The target is the Rho-binding antiterminator from Alteromonas sp. 5E99-2.

Target sequence: MISCSDYDYIELVCLYKMTVELHFEGFSIIGVAHDTKRNSELLEGIQLIIEDDVQWYPLDTLLAMTAITKNTFFQHLEFSH

Starting nanobody, numbered sequentially along the chain: QVQLVEYGGGSVQAGGYLRLSCVASGSKVRYRPLGWYRQAPGKERELVASIGYTGWPSYADSVKGRFTISRDNAKNTVYLQMNSLKPEDTAVYYCAAQGRTPNIPDYWGQGTQVTVSS

Computed backbone of the complex, before any changes:
Amino acid sequence: MISCSDYDYIELVCLYKMTVELHFEGFSIIGVAHDTKRNSELLEGIQLIIEDDVQWYPLDTLLAMTAITKNTFFQHLEFSH
Amino acid sequence: QVQLVEYGGGSVQAGGYLRLSCVASGSKVRYRPLGWYRQAPGKERELVASIGYTGWPSYADSVKGRFTISRDNAKNTVYLQMNSLKPEDTAVYYCAAQGRTPNIPDYWGQGTQVTVSS
Repeated sequence: MISCSDYDYIELVCLYKMTVELHFEGFSIIGVAHDTKRNSELLEGIQLIIEDDVQWYPLDTLLAMTAITKNTFFQHLEFSH
Repeated sequence: QVQLVEYGGGSVQAGGYLRLSCVASGSKVRYRPLGWYRQAPGKERELVASIGYTGWPSYADSVKGRFTISRDNAKNTVYLQMNSLKPEDTAVYYCAAQGRTPNIPDYWGQGTQVTVSS
């Protein structure tokens, strides 16, 4: 599971509606951070808005996140599990 | 109107090198992860390497240490440097732009043949 301090950054990008790139094994995706949500299997995930559609991605396999929106909080984070 | 155009394919002897490039055009693909897939005769298309907009790369195990993916966002171009080529690397190489689902690209190039002779 993602650590509490790492999860704070997930909530932060959703709060400020930042554009981020999420990095998974073999897969990256850019979108506007929207909210956090459990899926139908009760897995915790992040919702991104991509071209006006909402897509859900699991947090338990999220390796890293890069900020596209310029900000004072972070540029790149690698998550510990 | 998305276009992905591959360059740099050809024939080389084992142990040689090639550099592929792919020029992507269209507003729908500007920020998408880009990747290289390959398909050998009689085999399914497989991911070779991918790279996010911010430069985060990923590689298939079979090419780690030999291939390097990179991108130049100002030119909307992705590159694949292929070193220490083996006959097993012989395939058609496709540039692709990722969709929203892992390993399911939305857009494909026409492909470029890479042939590695022993």

Every structure and outcome here reflects a computed view of the interface, not a laboratory measurement.

Trial 1 changes Tyr53 to Asp and Ser58 to Pro in CDR2 of the starting binder, our initial template. Tyr53 rests on target Ile68 and makes a backbone hydrogen bond to Glu21, while Ser58 bonds to the backbone of target Gly26. The way I read the prediction, the pair is a large loss for binding. No reliable pose emerges. Asp may be repelled by Glu21, and proline removes a hydroxyl while constraining the backbone, but either could be responsible.

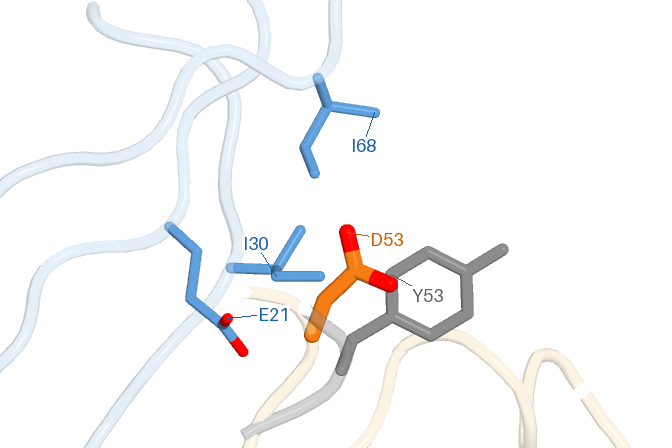
Tyr53 to Asp, overlaid on the template's pose, with the old side chain gray, the new one orange and target Glu21, Ile30 and Ile68 blue. These views use one predicted model apiece and draw its polar contacts as dashes; the text follows the consensus of the predictions, so the two can differ.

Trial 2 takes binder Tyr53 to Ser and Pro102 to Glu. The tyrosine lies against target Ile68, and the CDR3 proline against Phe27. If we introduce both, we should expect much looser binding. Again the binder cannot be placed with confidence, perhaps because both substitutions put polar groups where the target offers hydrophobic surface.

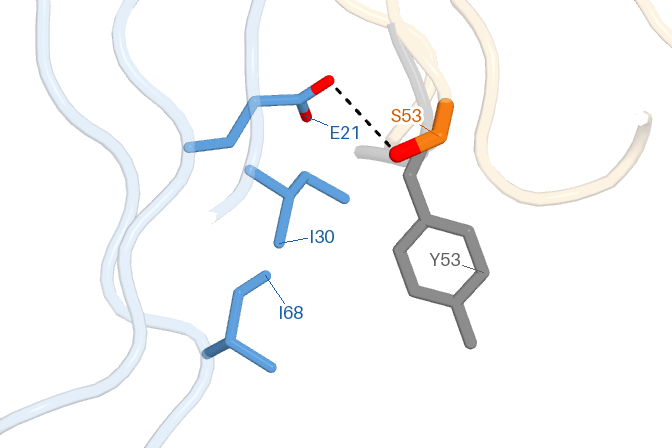
Tyr53 to Ser, beside target Glu21, Ile30 and Ile68.

Trial 3 changes Trp56 to Phe in CDR2, where the indole covers target His23, Ala64, His76 and Glu78. Where this substitution is made, predicted affinity is roughly preserved, and the template stays. Phe keeps all but Glu78, and binder Ser58 no longer packs against target Gly26. A smaller aromatic ring seems adequate in this setting.

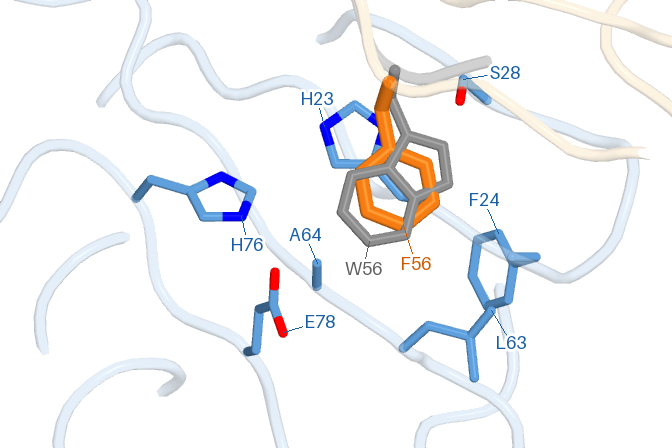
Trp56 to Phe, among target His23, Ala64, His76 and Glu78.

Trial 4 changes Thr54 to Ala in CDR2. The threonine hydrogen-bonds to target Glu21 through both backbone and side chain, and leans on Thr66. Computationally, the binder carrying Ala54 binds more favorably than the template, and replaces it. The backbone bond and Thr66 contact survive. Binder Gln98 gains a bond to the backbone of target Ser28, Pro102 reaches target Ile29, and Arg100 shifts its backbone bond from target Tyr57 to Gln55. I suspect this resettling outweighs losing the hydroxyl and the bond from Ser58 to target Gly26.

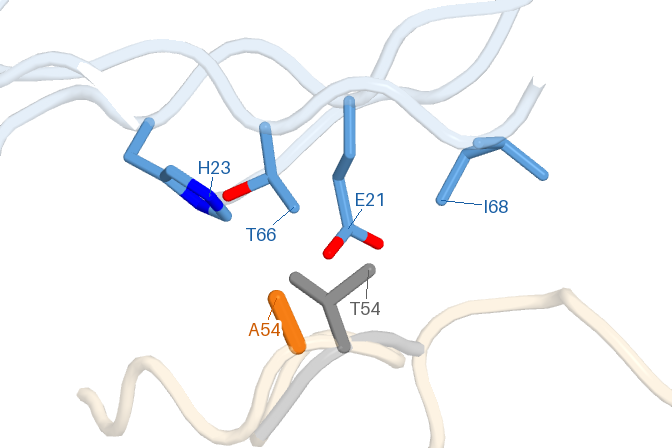
Thr54 to Ala, with target Glu21, His23 and Thr66.

Trial 5 combines binder Gly52 to Pro with Arg100 to His. Gly52, in CDR2, just grazes target Glu21 and Ser28; Arg100, in CDR3, lies along target Ile50 and forms salt bridges with Glu51 and Asp53. Modeled together, the substitutions appear to impair binding severely. There is no trustworthy pose to inspect. Histidine is probably too short and too weakly charged to keep those bridges, and proline may distort CDR2.

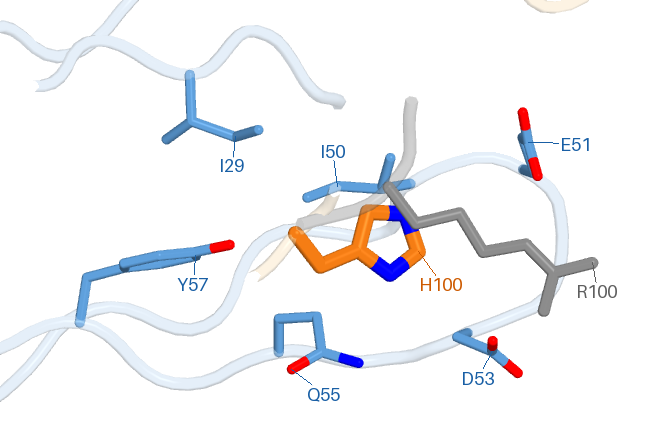
Arg100 to His, near target Ile50, Glu51 and Asp53.

Trial 6 changes binder Gly52 to Ala and Ala54 back to Thr. The glycine skims target Glu21 and Ser28, while Ala54 holds Glu21 through its backbone and touches Thr66. As I see the model, this is a large loss for binding. Thr54 recovers its side-chain bond to Glu21, Ala52 brushes target His23, and binder Gln98 loses Ser28. Undoing trial 4 presumably explains part of the drop, and its size suggests that even a methyl is unwelcome at 52.

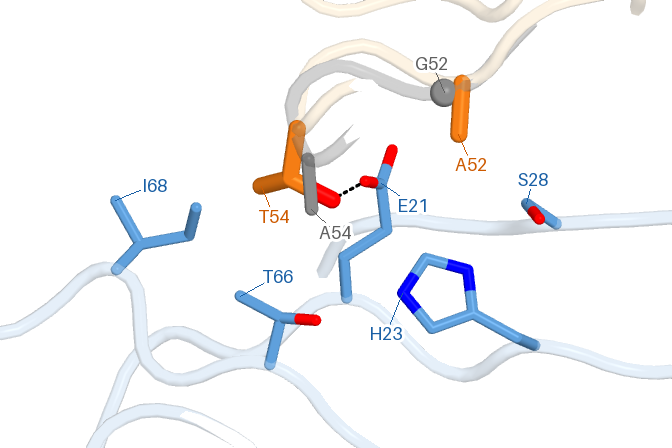
Gly52 to Ala and Ala54 to Thr, with target Glu21, His23, Ser28 and Thr66.

Trial 7 takes binder Ser50 to Thr and Pro102 to Val. Ser50 sits at the edge of target Gly26, and Pro102 nestles against target Phe27, Ile29 and Tyr57. If we introduce these, the prediction is much looser binding. Both new residues keep the same neighbors, but binder Arg100 loses its packing with target Ile50, and Asn103 its bond to target Gly26. Proline's rigidity may organize CDR3, though I cannot separate that from the substitution at 50.

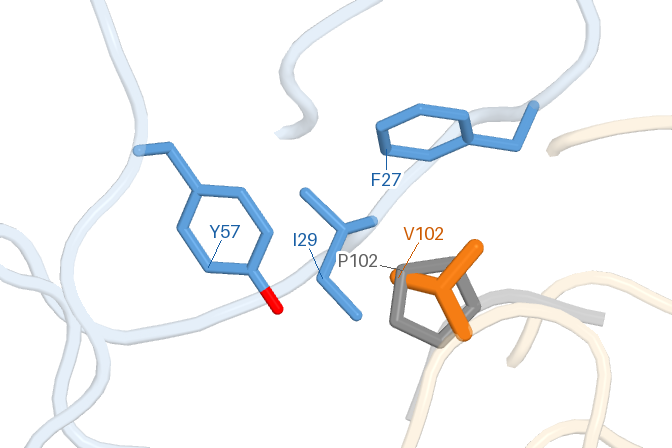
Pro102 to Val, against target Phe27, Ile29 and Tyr57.

Trial 8 repeats binder Trp56 to Phe, now with Ala54 in place. Here the indole spans target His23, Leu63, Ala64 and His76. With the substitution made on this template, computed affinity slips. Phe holds only His23, so lost packing is the likely cost. Set beside trial 3, this suggests that the smaller ring's fit depends on residue 54.

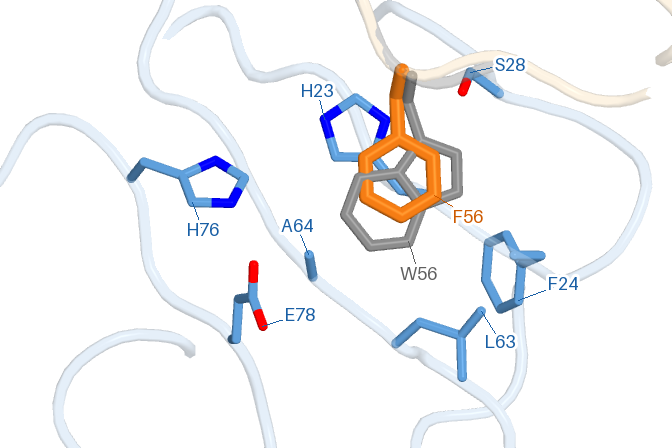
Trp56 to Phe, with target His23, Leu63, Ala64 and His76.

Trial 9 changes Pro33 to Ala in CDR1 and Thr101 to Ile in CDR3. Pro33 only skirts target Glu21, Ser28 and Ile30, and Thr101 has no consistent partner. Computationally, this binder compares very favorably with the template and takes its place. Ala33 settles on Ser28, while Ile101 merely grazes target Phe27. Around target Gly26, binder Ser50 and Ser58 gain bonds to the backbone and framework Leu47 packs in. Binder Arg32 gives up its salt bridge to Glu51, and Tyr53 leaves Ile68. Closer seating along the target backbone may explain the gain, but neither substitution can be credited alone.

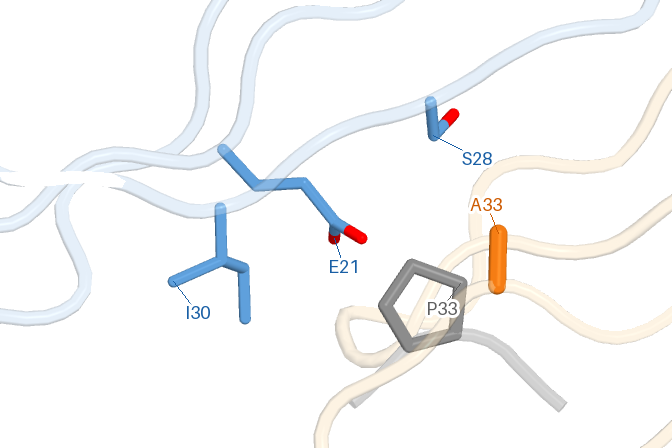
Pro33 to Ala, facing target Glu21, Ser28 and Ile30.

Trial 10 changes binder Ala54 to Arg, at the position that touches target Thr66 and makes a backbone bond to Glu21. What is modeled here appears to impair binding badly. Arg keeps those contacts and reaches target Ile68, but forms no salt bridge with Glu21. The contacts do not explain the drop; a bulky, unpaired charge is one possibility.

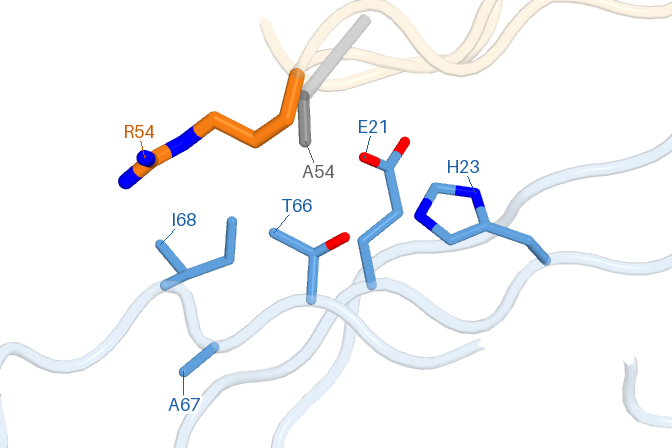
Ala54 to Arg, near target Glu21, Thr66 and Ile68.

Trial 11 pairs binder Ala54 to Thr with Trp56 to Phe. Ala54 meets target Glu21 and Thr66, and Trp56 covers target His23, Leu63 and Ala64. The way I see it, the pair is a predicted gain for binding, and it becomes the template. Thr54 now hydrogen-bonds to Glu21, His23 and Thr66, Phe56 sits on target His23, Ala64 and His76, and binder Ser58 adds a bond to target Glu25. Neither residue was an advantage alone on earlier templates. Perhaps the smaller ring, with the seating from trial 9, lets the hydroxyl find more partners.

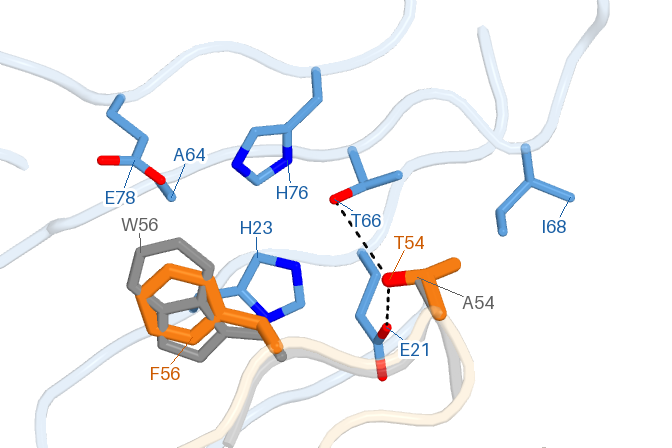
Ala54 to Thr and Trp56 to Phe, with target Glu21, His23, Ala64, Thr66 and His76.

Trial 12 changes Tyr53 to Lys and Tyr59 to Trp in CDR2. Tyr53 now lies on target Ile30, still bonding to Glu21 through its backbone, and Tyr59 scarcely reaches target Glu25. If we introduce the two, we can expect looser binding. The contacts are unchanged and offer no explanation, although a flexible lysine may cover Ile30 less well than a ring does.

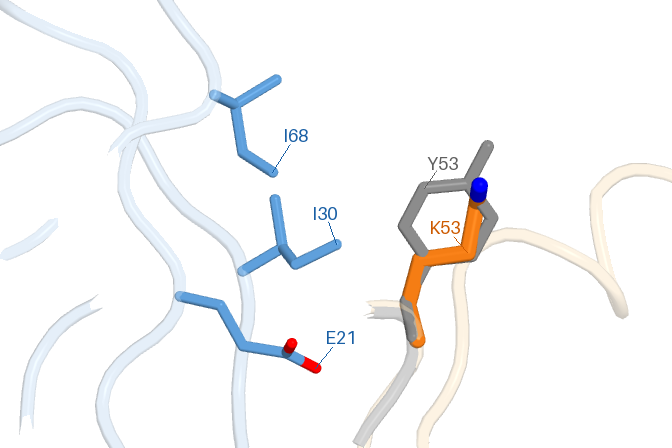
Tyr53 to Lys, beside target Glu21, Ile30 and Ile68.

Trial 13 changes Gln98 to Val in CDR3. The glutamine lies against target Phe27 and hydrogen-bonds to the backbone of Gly26 and Ser28. Where valine is put in, predicted affinity falls steeply. The Phe27 contact remains, but the hydrogen bonds go. Since this substitution stands alone, it argues strongly that the amide's grip on the target backbone matters.

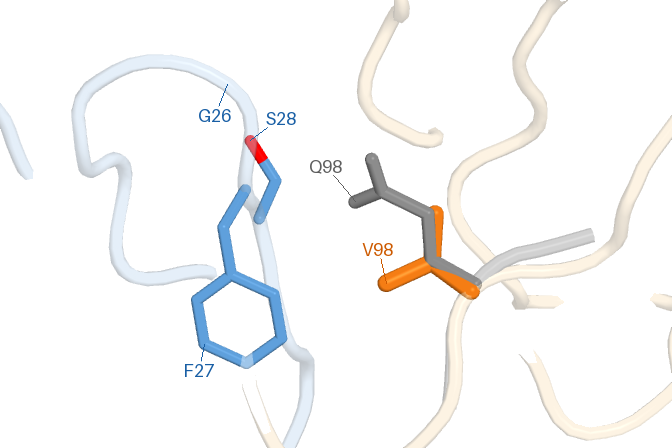
Gln98 to Val, along target Gly26, Phe27 and Ser28.

Trial 14 takes binder Ser58 to Asn and Ile101 to Arg. Ser58 bonds to target Glu25 and the Gly26 backbone, while Ile101 lightly touches target Phe27. Computationally, this variant binds less favorably than the template. Asn58 bonds to the backbone of target Phe24 and Gly26 but only rests against Glu25, and Arg101 stays peripheral. The cost could lie in the lost Glu25 bond or in the new charge near Phe27.

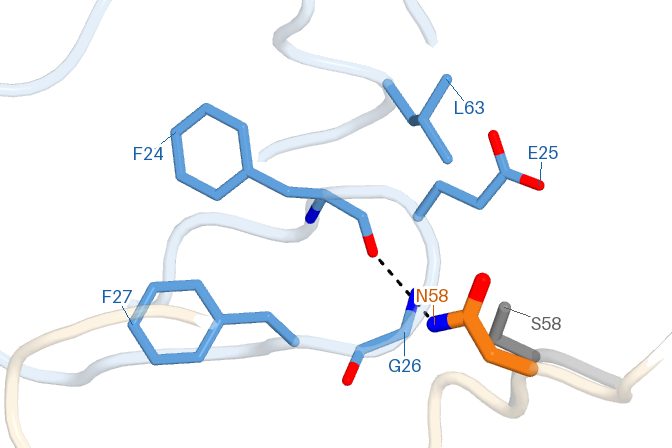
Ser58 to Asn, with target Phe24, Glu25 and Gly26.

Trial 15 changes binder Gly52 to Arg, where the glycine makes only glancing contact with target Glu21 and Ser28. As modeled, the arginine appears to impair binding severely. No dependable pose is found. Taken with the proline and alanine variants, this suggests there is no room for a side chain, even one whose charge complements Glu21.

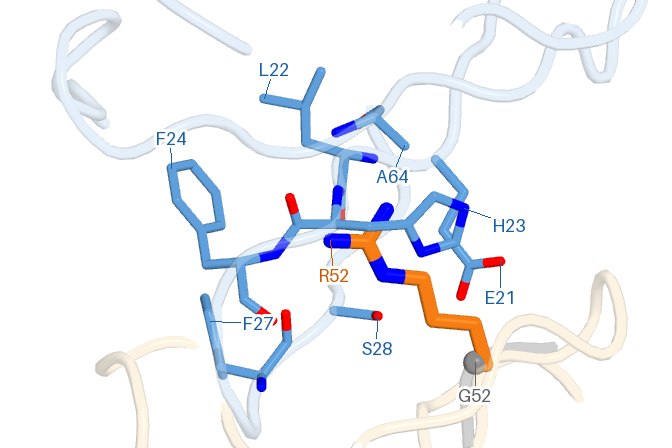
Gly52 to Arg, overlaid on the template's pose, near target Glu21, His23 and Ser28.

Trial 16 changes binder Ser58 to Leu, at the residue that bonds to target Glu25 and Gly26. I read the prediction as a large loss for binding. Leucine simply leans on Gly26, and neighboring bonds disappear too, from binder Ser50 to Gly26 and from Thr54 to target His23. A larger, nonpolar side chain probably pries this polar network apart.

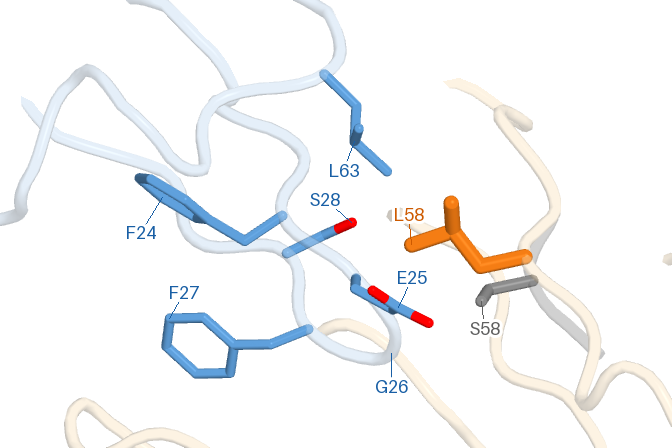
Ser58 to Leu, beside target Glu25, Gly26 and Phe27.

Trial 17 changes binder Thr54 to Asn and Ser58 to Thr. Thr54 bonds to target Glu21, His23 and Thr66, and Ser58 to target Glu25 and Gly26. If we introduce both, what the model shows is much looser binding. Asn54 bonds only to Glu21, Thr58 only to Gly26, and binder Ser50 loses its Gly26 bond. The network seems to need exact geometry as well as polarity, though the two effects cannot be separated.

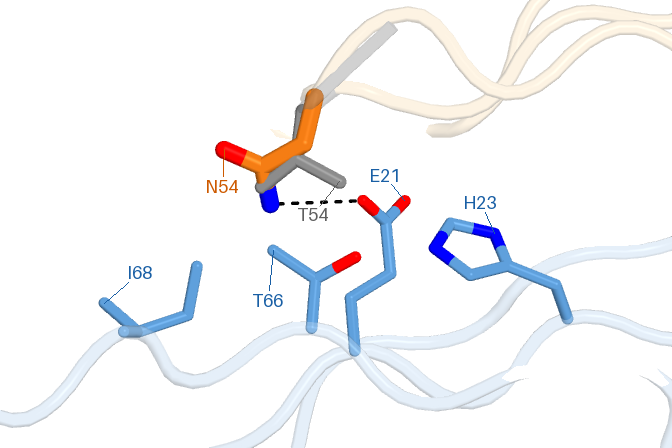
Thr54 to Asn, with target Glu21, His23 and Thr66.

The best design is the template from trial 11, predicted to bind far better than the start. It carries Pro33 to Ala, Trp56 to Phe and Thr101 to Ile, with position 54 back at threonine.

Final sequence: QVQLVEYGGGSVQAGGYLRLSCVASGSKVRYRALGWYRQAPGKERELVASIGYTGFPSYADSVKGRFTISRDNAKNTVYLQMNSLKPEDTAVYYCAAQGRIPNIPDYWGQGTQVTVSS

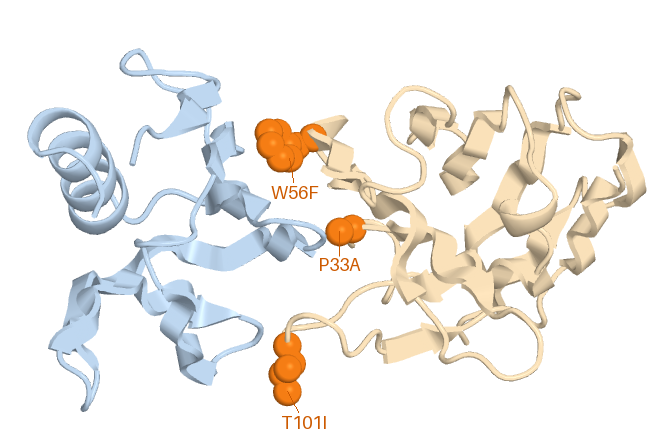
The final complex, with the target pale blue, the binder pale orange and side chains that differ from the start as orange spheres.

The predictions favor a binder that hydrogen-bonds closely to the target from Glu21 to Ser28. Binder Ser50 and Ser58 supply small hydroxyls at the Glu25–Gly26 loop, Gln98 supplies an amide for the target backbone, and Thr54 engages target Glu21, His23 and Thr66. Around these, the favored binder has aromatic rings at 53, over target Ile30, and at 56, over His23, Ala64 and His76. It keeps Pro102 against target Phe27 and Arg100 reaching the target's acidic Glu51 and Asp53, although the evidence for 50, 53, 100 and 102 comes only from paired substitutions. Ala33 and Ile101 are favored together, and positions 54 and 56 are best judged jointly.

The predictions argue against any side chain at binder position 52, a long charged one at 54, anything bulkier than serine at 58, and trading the hydrogen bonds at 58 or 98 for hydrophobic contact.